The target is the HTH-type transcriptional repressor CarH from Myxococcus xanthus.

Target sequence: MAERTYRINIAAELAGVRVELIRAWERRYGVLTPRRTPAGYRAYTDRDVAVLKQLKRLTDEGVAISEAAKLLPQLMEGLEAEVAGRGASQDARPHAETWRESMLAATQAYDQPRVSDVLDEVLAALPPLKAFDEVLAPLLCDVGERWESGTLTVAQEHLVSQMVRARLVSLLHAAPLGRHRHGVLACFPEEEHEMGLLGAALRLRHLGVRVTLLGQRVPAEDLGRAVLALRPDFVGLSTVASRSAEDFEDTLTRLRQALPRGLPVWVGGAAARSHQAVCERLAVHVFQGEEDWDRLAGT

Starting nanobody (VHH), numbered sequentially along the chain: EVQLVESGGGVVQPGGSLRLSCAASGFTFSSYAMSWVRQAPGKGPEWVSYISGSGGSTYYADSVKGRFTISRDNSKNTLYLQMNSLRPEDTALYYCARDKYSWYRGGMDVSSQGTLVTVSS

This is the structural model for those sequences.
Amino acid sequence: MAERTYRINIAAELAGVRVELIRAWERRYGVLTPRRTPAGYRAYTDRDVAVLKQLKRLTDEGVAISEAAKLLPQLMEGLEAEVAGRGASQDARPHAETWRESMLAATQAYDQPRVSDVLDEVLAALPPLKAFDEVLAPLLCDVGERWESGTLTVAQEHLVSQMVRARLVSLLHAAPLGRHRHGVLACFPEEEHEMGLLGAALRLRHLGVRVTLLGQRVPAEDLGRAVLALRPDFVGLSTVASRSAEDFEDTLTRLRQALPRGLPVWVGGAAARSHQAVCERLAVHVFQGEEDWDRLAGT
Amino acid sequence: EVQLVESGGGVVQPGGSLRLSCAASGFTFSSYAMSWVRQAPGKGPEWVSYISGSGGSTYYADSVKGRFTISRDNSKNTLYLQMNSLRPEDTALYYCARDKYSWYRGGMDVSSQGTLVTVSS
């Protein structure tokens, strides 16, 4: 029976170690020598995942990576019996609050280098979707709430938001390209908060969906032109800002009318859940949870 | 293991009040938004309310606005739903869900088993 292997993104998720860090550890310390597939990409075994988990555990405990690498031969003797399907889980939850607190404090001090260092640490320690879900998105929500309450200035909010946005765009560019189903993603007109859309794009790409990301400030007419040219399988819309039911219905009506009648249209964001009846009347799906990702991806 | 355990359901007359609780374990509670969902007999699930990880943002379905209040205590890893001015149509199985809110976080992914709320005259 052939040994089970993983591509680098899956190995990264299983071990809780970012792809760039895996490559850096391979290059600088020689801790892994993964085989290559006939297609030429690196193939990581369950043993390789176990090695990555040990290195992450030791470095999380404060052991320098060079020291951790020296310990590997001893540690790996005991792990061969456990590789057969036991230790695939990585939990970074004890660090998530600490990382968010550090970035918030740095943001309050306008300490851009420190925000950058913590972001790099998070992205080195967690898979992209986990980093987004457990650290980045909660941080941005907290920052937005503090800005609205007046405990952060606009400049502080912008500093951290722009830095996080840059990292999310980089993660999106590194994500697998989709080969089936095609989604076009845009914010509602006048919506300025694109982070939810970037997060959705990242998740869809990891599900194998091709994504055309139009972002914010796309008028309904222009969205309609793009859809006619691209002929996607669905349109995903994002809205976060609070809206009256009348304003929400007026805006969604214009968007729906600009799009082909049979084209599935999905809306996500806080306002969408608050106005479910309007979405139903306009034949627009409201995103609710994990089962909806499968529907969007056609899986 | 992620666990969500709810309590506080029961029978109440129209116009009455109940407070539901949901105890969370096995994950960093403050990192996640939480939602309440209900399922009336013979119907599909209906999202009721959402609260952000910090508790600074809350949202409600139109059907419960002004009557229900969601809250959380992150020091106790506990989510709450205060339900006032209850109506017969609020009769449902209520459960809590860990929520990565909508689009950008993957939505609801883990839920409790549910506690029954019956509103009858």
């Amino acid at each position: 029976m052939a040994e089970r292997t993983y591509r680098i993104n899956i190995a990264a998720e299983l071990a809780g170690v970012r792809v760039e860090l895996i490559r850096a550890w391979e290059r600088r310390y020689g801790v892994l020598t993964p085989r290559r597939t006939p297609a030429g990409y690196r193939a990581y075994t369950d043993r390789d995942v176990a090695v990555l988990k040990q290195l992450k555990r030791l470095t999380d405990e404060g052991v320098a990576i060079s020291e951790a690498a020296k310990l590997l031969p001893q540690l790996m003797e005991g792990l061969e019996a456990e590789v057969a399907g036991r230790g695939a889980s990585q939990d970074a939850r004890p660090h998530a609050e600490t990382w968010r607190e550090s970035m918030l404090a740095a943001t309050q001090a306008y300490d851009q280098p420190r925000v950058s260092d913590v972001l790099d640490e998070v992205l080195a320690a967690l898979p992209p979707l986990k980093a987004f879900d457990e650290v980045l998105a909660p941080l941005l929500c907290d920052v937005g709430e503090r800005w609205e309450s007046g405990t952060l200035t606009v400049a502080q909010e912008h500093l951290v938001s722009q830095m996080v946005r840059a990292r999310l765009v980089s993660l999106l560019h590194a994500a697998p390209l989709g080969r089936h189903r095609h989604g076009v993603l845009a914010c509602f007109p006048e919506e300025e908060h694109e982070m939810g859309l970037l997060g959705a794009a990242l998740r869809l790409r990891h599900l194998g969906v091709r994504v055309t990301l139009l972002g914010q400030r796309v008028p309904a007419e222009d969205l309609g032109r793009a859809v006619l040219a691209l002929r996607p399988d669905f349109v995903g819309l994002s809205t976060v800002a609070s809206r009256s039911a009348e304003d929400f219905e007026d805006t969604l009506t214009r968007l729906r009318q600009a799009l082909p009648r049979g084209l599935p249209v999905w809306v996500g964001g806080a306002a969408a859940r608050s106005h479910q009846a309007v979405c139903e009347r306009l034949a627009v799906h409201v995103f609710q949870g994990e089962e909806d990702w499968d529907r969007l991806a056609g899986t | 293991e992620v666990q969500l355990v709810e309590s506080g359901g029961g029978v109440v007359q129209p116009g009455g009040s109940l407070r539901l609780s949901c105890a969370a374990s096995g994950f960093t509670f403050s990192s996640y938004a939480m939602s309440w969902v209900r399922q009336a007999p013979g119907k599909g699930p209906e999202w009721v309310s959402y609260i952000s990880g910090s508790g600074g943002s809350t949202y409600y379905a139109d059907s419960v606005k002004g009557r229900f209040t969601i809250s959380r205590d992150n020091s106790k890893n506990t989510l709450y739903l205060q339900m006032n001015s209850l109506r017969p149509e609020d009769t449902a199985l209520y459960y809590c869900a860990r929520d990565k809110y909508s689009w950008y976080r993957g939505g609801m992914d883990v839920s409790s088993q549910g506690t029954l709320v019956t509103v009858s005259s």

Every structure and every effect on binding here is a computational prediction, not a measurement.

## Candidate 1: Y50S

Y50S is predicted to be harmless, and the starting design remains the current lead. The binder's tyrosine only grazes target R273, whereas serine hydrogen-bonds to it. Elsewhere, binder T28 loses its hydrogen bond to the backbone of target R93. The ring at position 50 appears dispensable.

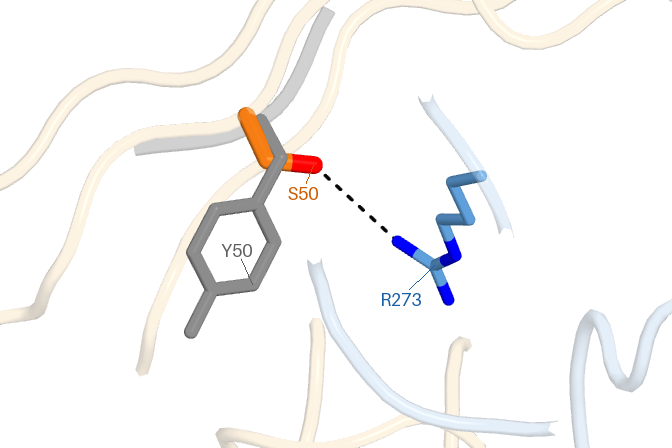
Y50S beside target R273, with the old side chain gray, the new one orange and target residues blue. The close-ups each come from a single predicted structure, whose polar contacts are dashed; a bond that most other predictions lack is treated as absent in the text.

## Candidate 2: S57K, S102Y

With S57K and S102Y, computed binding holds level, so neither is kept. Binder S57 hydrogen-bonds to target E145; the longer, positive lysine lies against E145 and reaches target E148 for a salt bridge. Binder S102 bonds to the backbone of target G269, while tyrosine nestles among target R203, F287, E290 and W293 and hydrogen-bonds to E290. Binder K100 loses its salt bridge to E290, which may offset part of the gain.

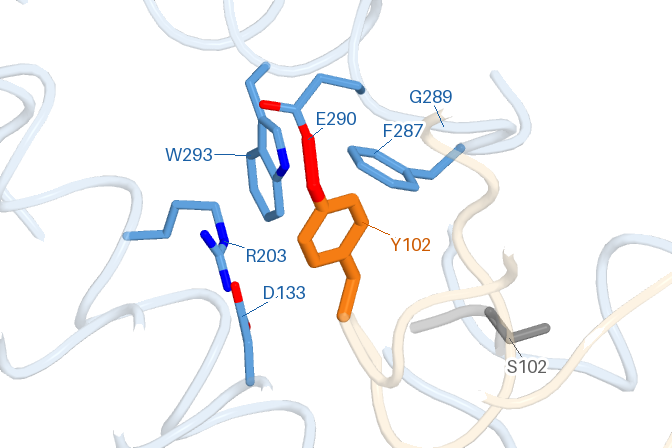
S102Y among target R203, F287, E290 and W293, with the old binder overlaid on the new pose.

## Candidate 3: T28A, M108T

T28A with M108T ranks better and becomes the current lead. Binder position 28 gives up its hydrogen bond and packing with target R93. At 108, backbone hydrogen bonds to target Q288 and E290 give way to glancing contact. Meanwhile, the backbones of binder W47 and D62 gain hydrogen bonds to target Q276 and S274, respectively. Smaller side chains may let the framework settle against the target, though neither change can be credited alone.

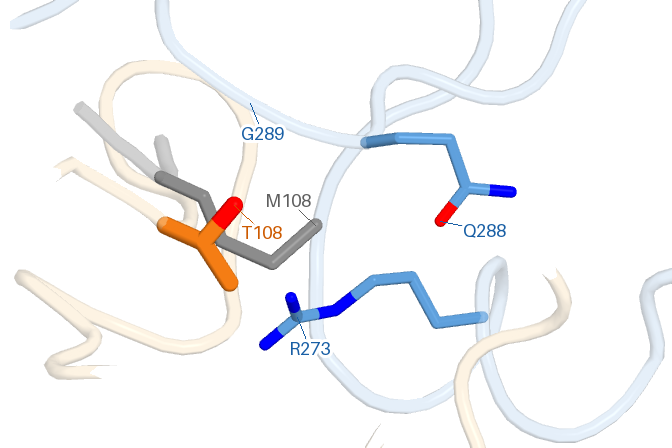
M108T near target R273, Q288 and G289.

## Candidate 4: A28T, Y50E, T108M

Together, A28T, Y50E and T108M are predicted to be harmful and are dropped. Each position has only light contact beforehand. Now binder T28 rests on target E97, binder E50 forms a salt bridge with target R273, and binder M108 bonds backbone to backbone with target E290. These favorable-looking contacts do not explain the decline, though two of the changes undo the previous improvement.

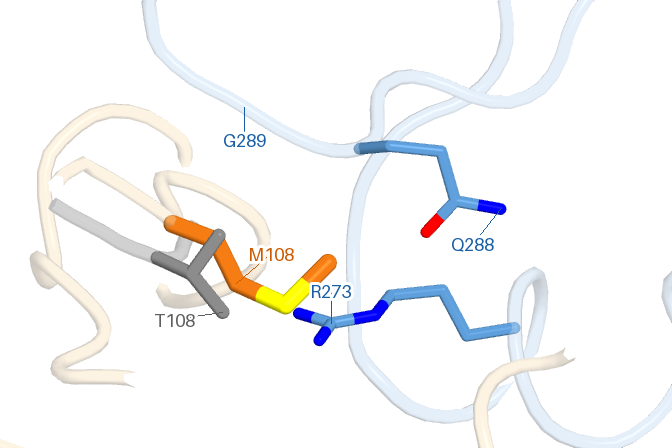
T108M near target R273, Q288 and G289.

## Candidate 5: K100H

Computed binding goes down with K100H, so the lysine stays. Binder K100, in CDR3, forms salt bridges with target D133 and E290. Histidine still touches D133 and bonds to its backbone, but makes neither bridge. The pose shifts, and binder W103 loses contact with target A200 and S238. This acidic spot probably suits a long, positive side chain better than a shorter, mostly neutral ring.

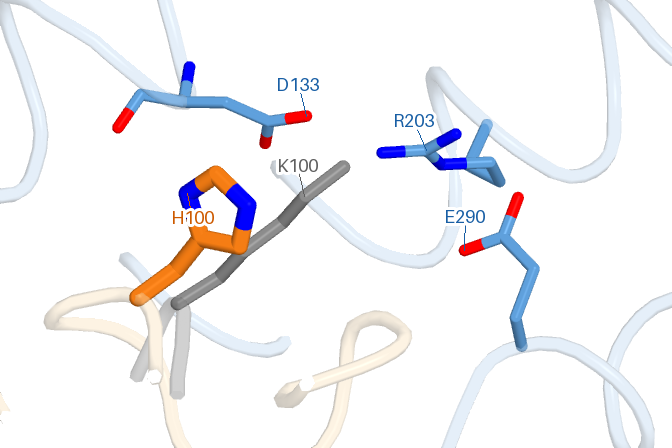
K100H with target D133, R203 and E290.

## Candidate 6: S102Y

S102Y alone ranks about the same as the current lead and is not kept. The serine has no consistent partner here, while tyrosine again meets target R203, F287, E290 and W293. However, the binder shifts, and its W47, Y59 and Y60 lose contacts with target Q276, A270 and S274, respectively. The loop's gain seems to come at the framework's expense.

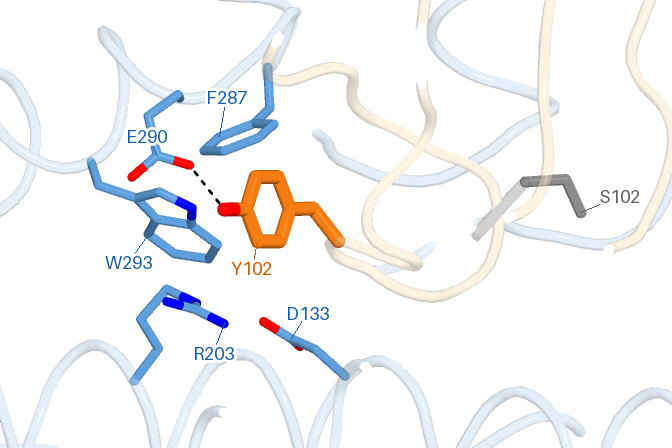
S102Y among target R203, F287, E290 and W293, with the old binder superimposed on the new pose.

## Candidate 7: G55S

G55S leaves computed binding essentially unchanged, and the current lead stands. Neither residue at this CDR2 position engages the target steadily. Contacts are traded elsewhere: binder Y59 picks up target V240, for example, while binder W47 loses its bond to target Q276.

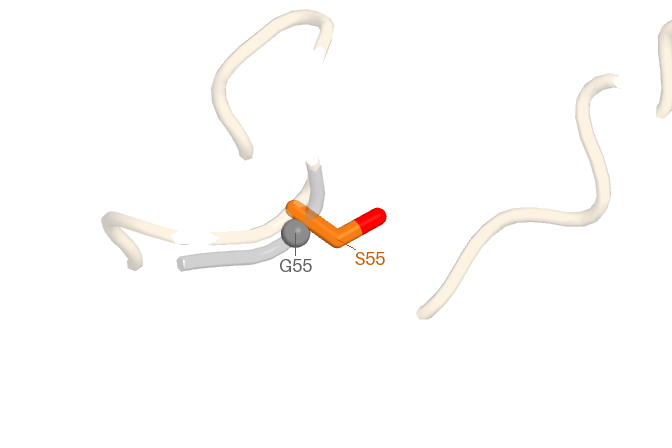
G55S, with no target residue close enough to draw.

## Candidate 8: A28T, Y50A, T108M

The combination of A28T, Y50A and T108M ranks worse and is discarded. In a shifted pose, binder T28 meets target P94, binder position 50 loses its faint touch on target R273, and binder M108 makes backbone bonds with target Q288 and E290. Binder Y101 comes away from target A137 and P138. Candidate 4 shares the reversions at 28 and 108, which casts suspicion on that pair without clearing position 50.

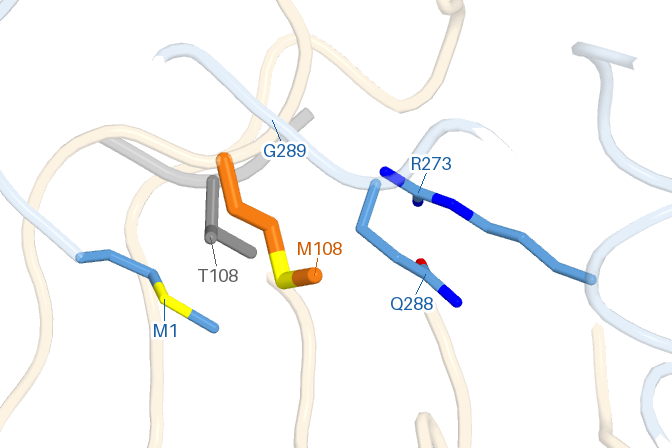
T108M with target M1, R273, Q288 and G289.

## Candidate 9: W47Y, S57K, S102Y

As a set, W47Y, S57K and S102Y are predicted to be helpful, and all join the current lead. Binder Y47 keeps the tryptophan's contacts with target R273 and Q276 and adds target S274. Binder K57 lies against target E145 without the serine's hydrogen bonds, and binder Y102 takes up its site by target F287 and W293. Binder P45 gains a backbone bond to Q276.

Unlike in candidate 6, Y102 now coexists with the framework's hold on Q276. The smaller ring at 47 may allow this, but W47Y is not tested alone.

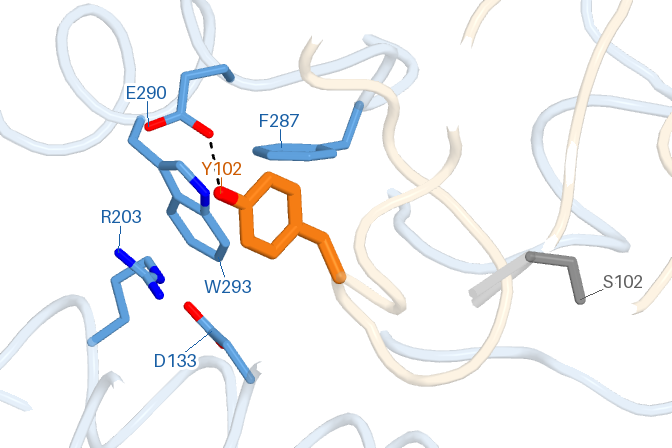
S102Y beside target R203, F287, E290 and W293, with the old binder overlaid on the new pose.

## Candidate 10: S54K

S54K is predicted to be harmless but is not carried forward. Binder S54 hydrogen-bonds to target E145, while lysine leans on target D142 instead. No salt bridge forms despite these acidic neighbors, and binder P45 and Y47 lose their backbone bonds to target Q276.

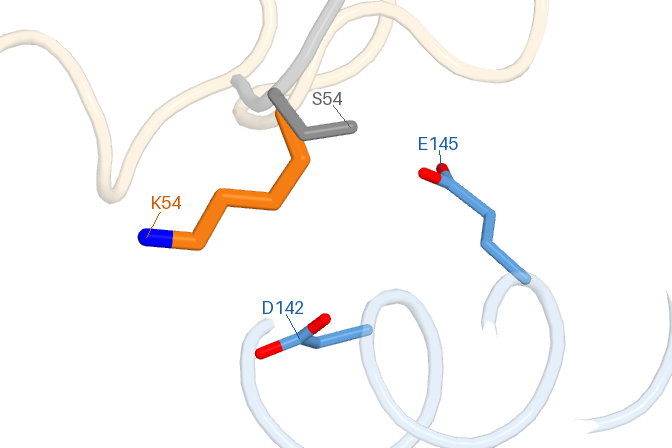
S54K near target D142 and E145.

## Candidate 11: V48I, S54K, T108M

V48I, S54K and T108M together rank level with the current lead, which stays. Binder position 48 has no stable target contact either way, and binder K54 again trades target E145 for D142. Binder T108 already makes backbone bonds with target Q288 and E290 by now, so methionine adds only packing against Q288, with no evident benefit.

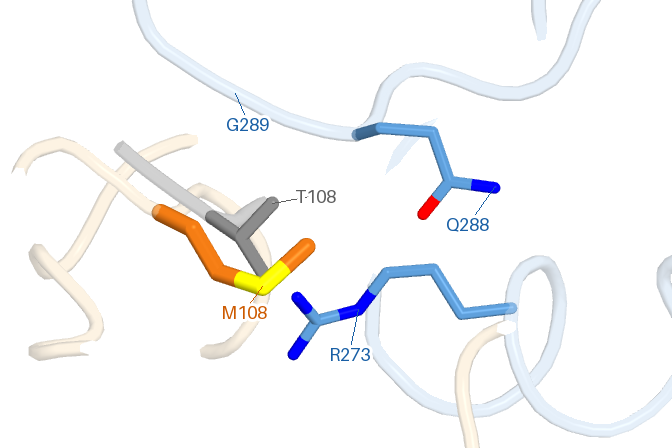
T108M beside target R273, Q288 and G289.

## Candidate 12: A61S, L93M, T108M

With A61S, L93M and T108M, computed binding goes down sharply, and the set is rejected. Binder S61 sits more firmly on target S274 than alanine does, and binder position 93 has no steady contact before or after. The pose shifts: binder position 108 leaves target Q288 and E290 for E13 and L14, and binder S31 loses its bond to target R100. T108M is tolerated in candidate 11, so it is unlikely to be the sole cause.

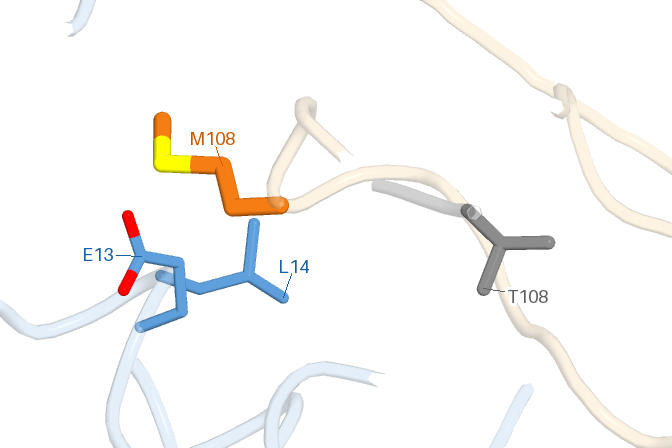
T108M with target E13 and L14, the old binder superimposed on the new pose.

## Candidate 13: V2L, S31Q, G53D, A61S

Computed binding goes up with V2L, S31Q, G53D and A61S, making this the current lead. Binder Q31 keeps the serine's hydrogen bond to target R100, and its longer side chain also lies along target E97 and R100. Binder position 2 stays out of steady contact, and binder S61 only brushes the target.

Binder D53 brings a negative charge near target E145, normally a liability. Elsewhere, binder R105 gains a salt bridge with target E148 and a bond to the backbone of target C141. The gains at Q31 and R105 plausibly account for the result, but no change is isolated.

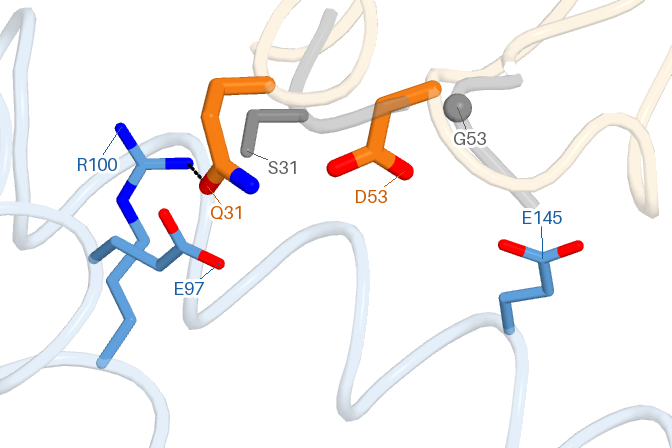
S31Q and G53D with target E97, R100 and E145.

## Candidate 14: S54K, T108M

Pairing S54K with T108M makes little difference to the ranking, and neither is adopted. Binder position 54 loses its hydrogen bond to target E145. Binder M108 retains the threonine's backbone pairing and presses against target R273 and Q288. That packing may be offset by binder K57 and R105 losing their salt bridges to target E148.

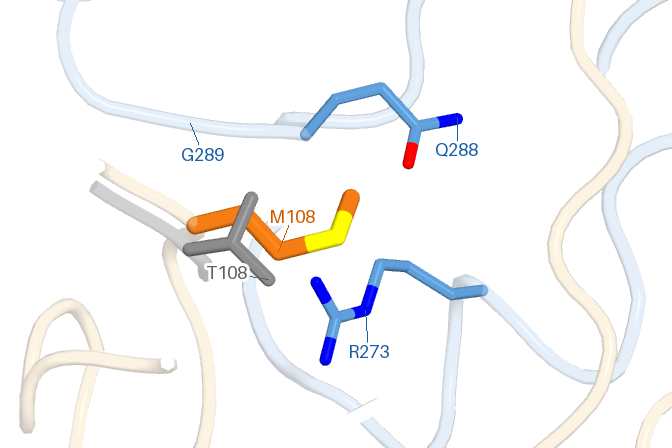
T108M next to target R273, Q288 and G289.

## Candidate 15: Q31N, L93M

Q31N with L93M ranks far worse, so the current lead is retained. Asparagine, a carbon shorter than glutamine, loses target R100 and only skims target K56 and E97. Binder S52 and S54 also lose their bonds to target E145. Lost reach at 31 may matter, yet the still shorter serine bonds to R100 in earlier leads. L93M appears in both steep declines and is therefore suspect, although it has no steady target contact to explain them.

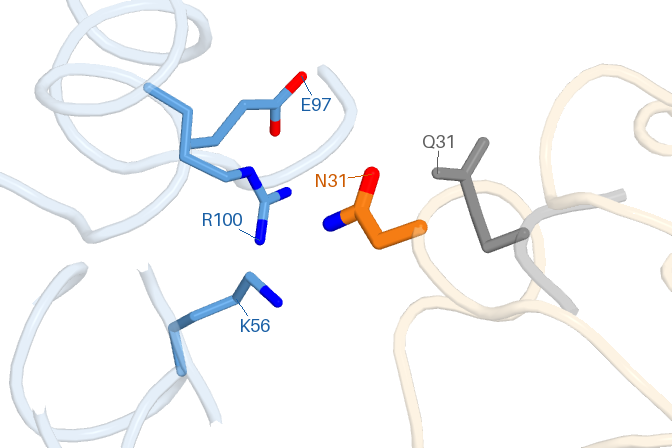
Q31N with target K56, E97 and R100.

## What the predictions favor

Candidate 13 is the best overall and ranks far better than the start. It carries V2L, T28A, S31Q, W47Y, G53D, S57K, A61S, S102Y and M108T.

Final sequence: ELQLVESGGGVVQPGGSLRLSCAASGFAFSQYAMSWVRQAPGKGPEYVSYISDSGGKTYYSDSVKGRFTISRDNSKNTLYLQMNSLRPEDTALYYCARDKYYWYRGGTDVSSQGTLVTVSS

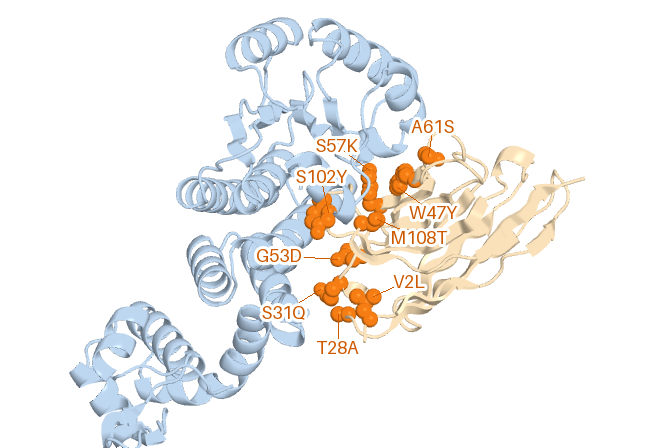
The final complex, with the target pale blue, the binder pale orange and side chains that differ from the start as orange spheres.

The predictions favor an aromatic CDR3 flanked by complementary charges. Binder W103 sits among target A200, L237, F287 and W293, with binder Y102 alongside, while binder Y101 and Y104 cover the area around target C141. Binder D99, K100 and R105 pair with target R273, D133 and E148, respectively. Of these positions, only 100 and 102 are varied: lysine is preferred to histidine, and tyrosine accompanies a gain only in combination.

Around this core, the favored design offers hydrogen-bond donors at binder 52 and 54 to target E145, lysine at 57 to target E148, and glutamine at 31 to target R100. Binder P45, Y47, Y60 and D62 hold target S274 to Q276 largely through backbone bonds, as binder T108 does with target Q288 and E290.

The predictions argue against K100H and, less conclusively, against L93M, Q31N and restoring binder T28 and M108 together. They also give little reward for new local contacts that cost existing ones elsewhere.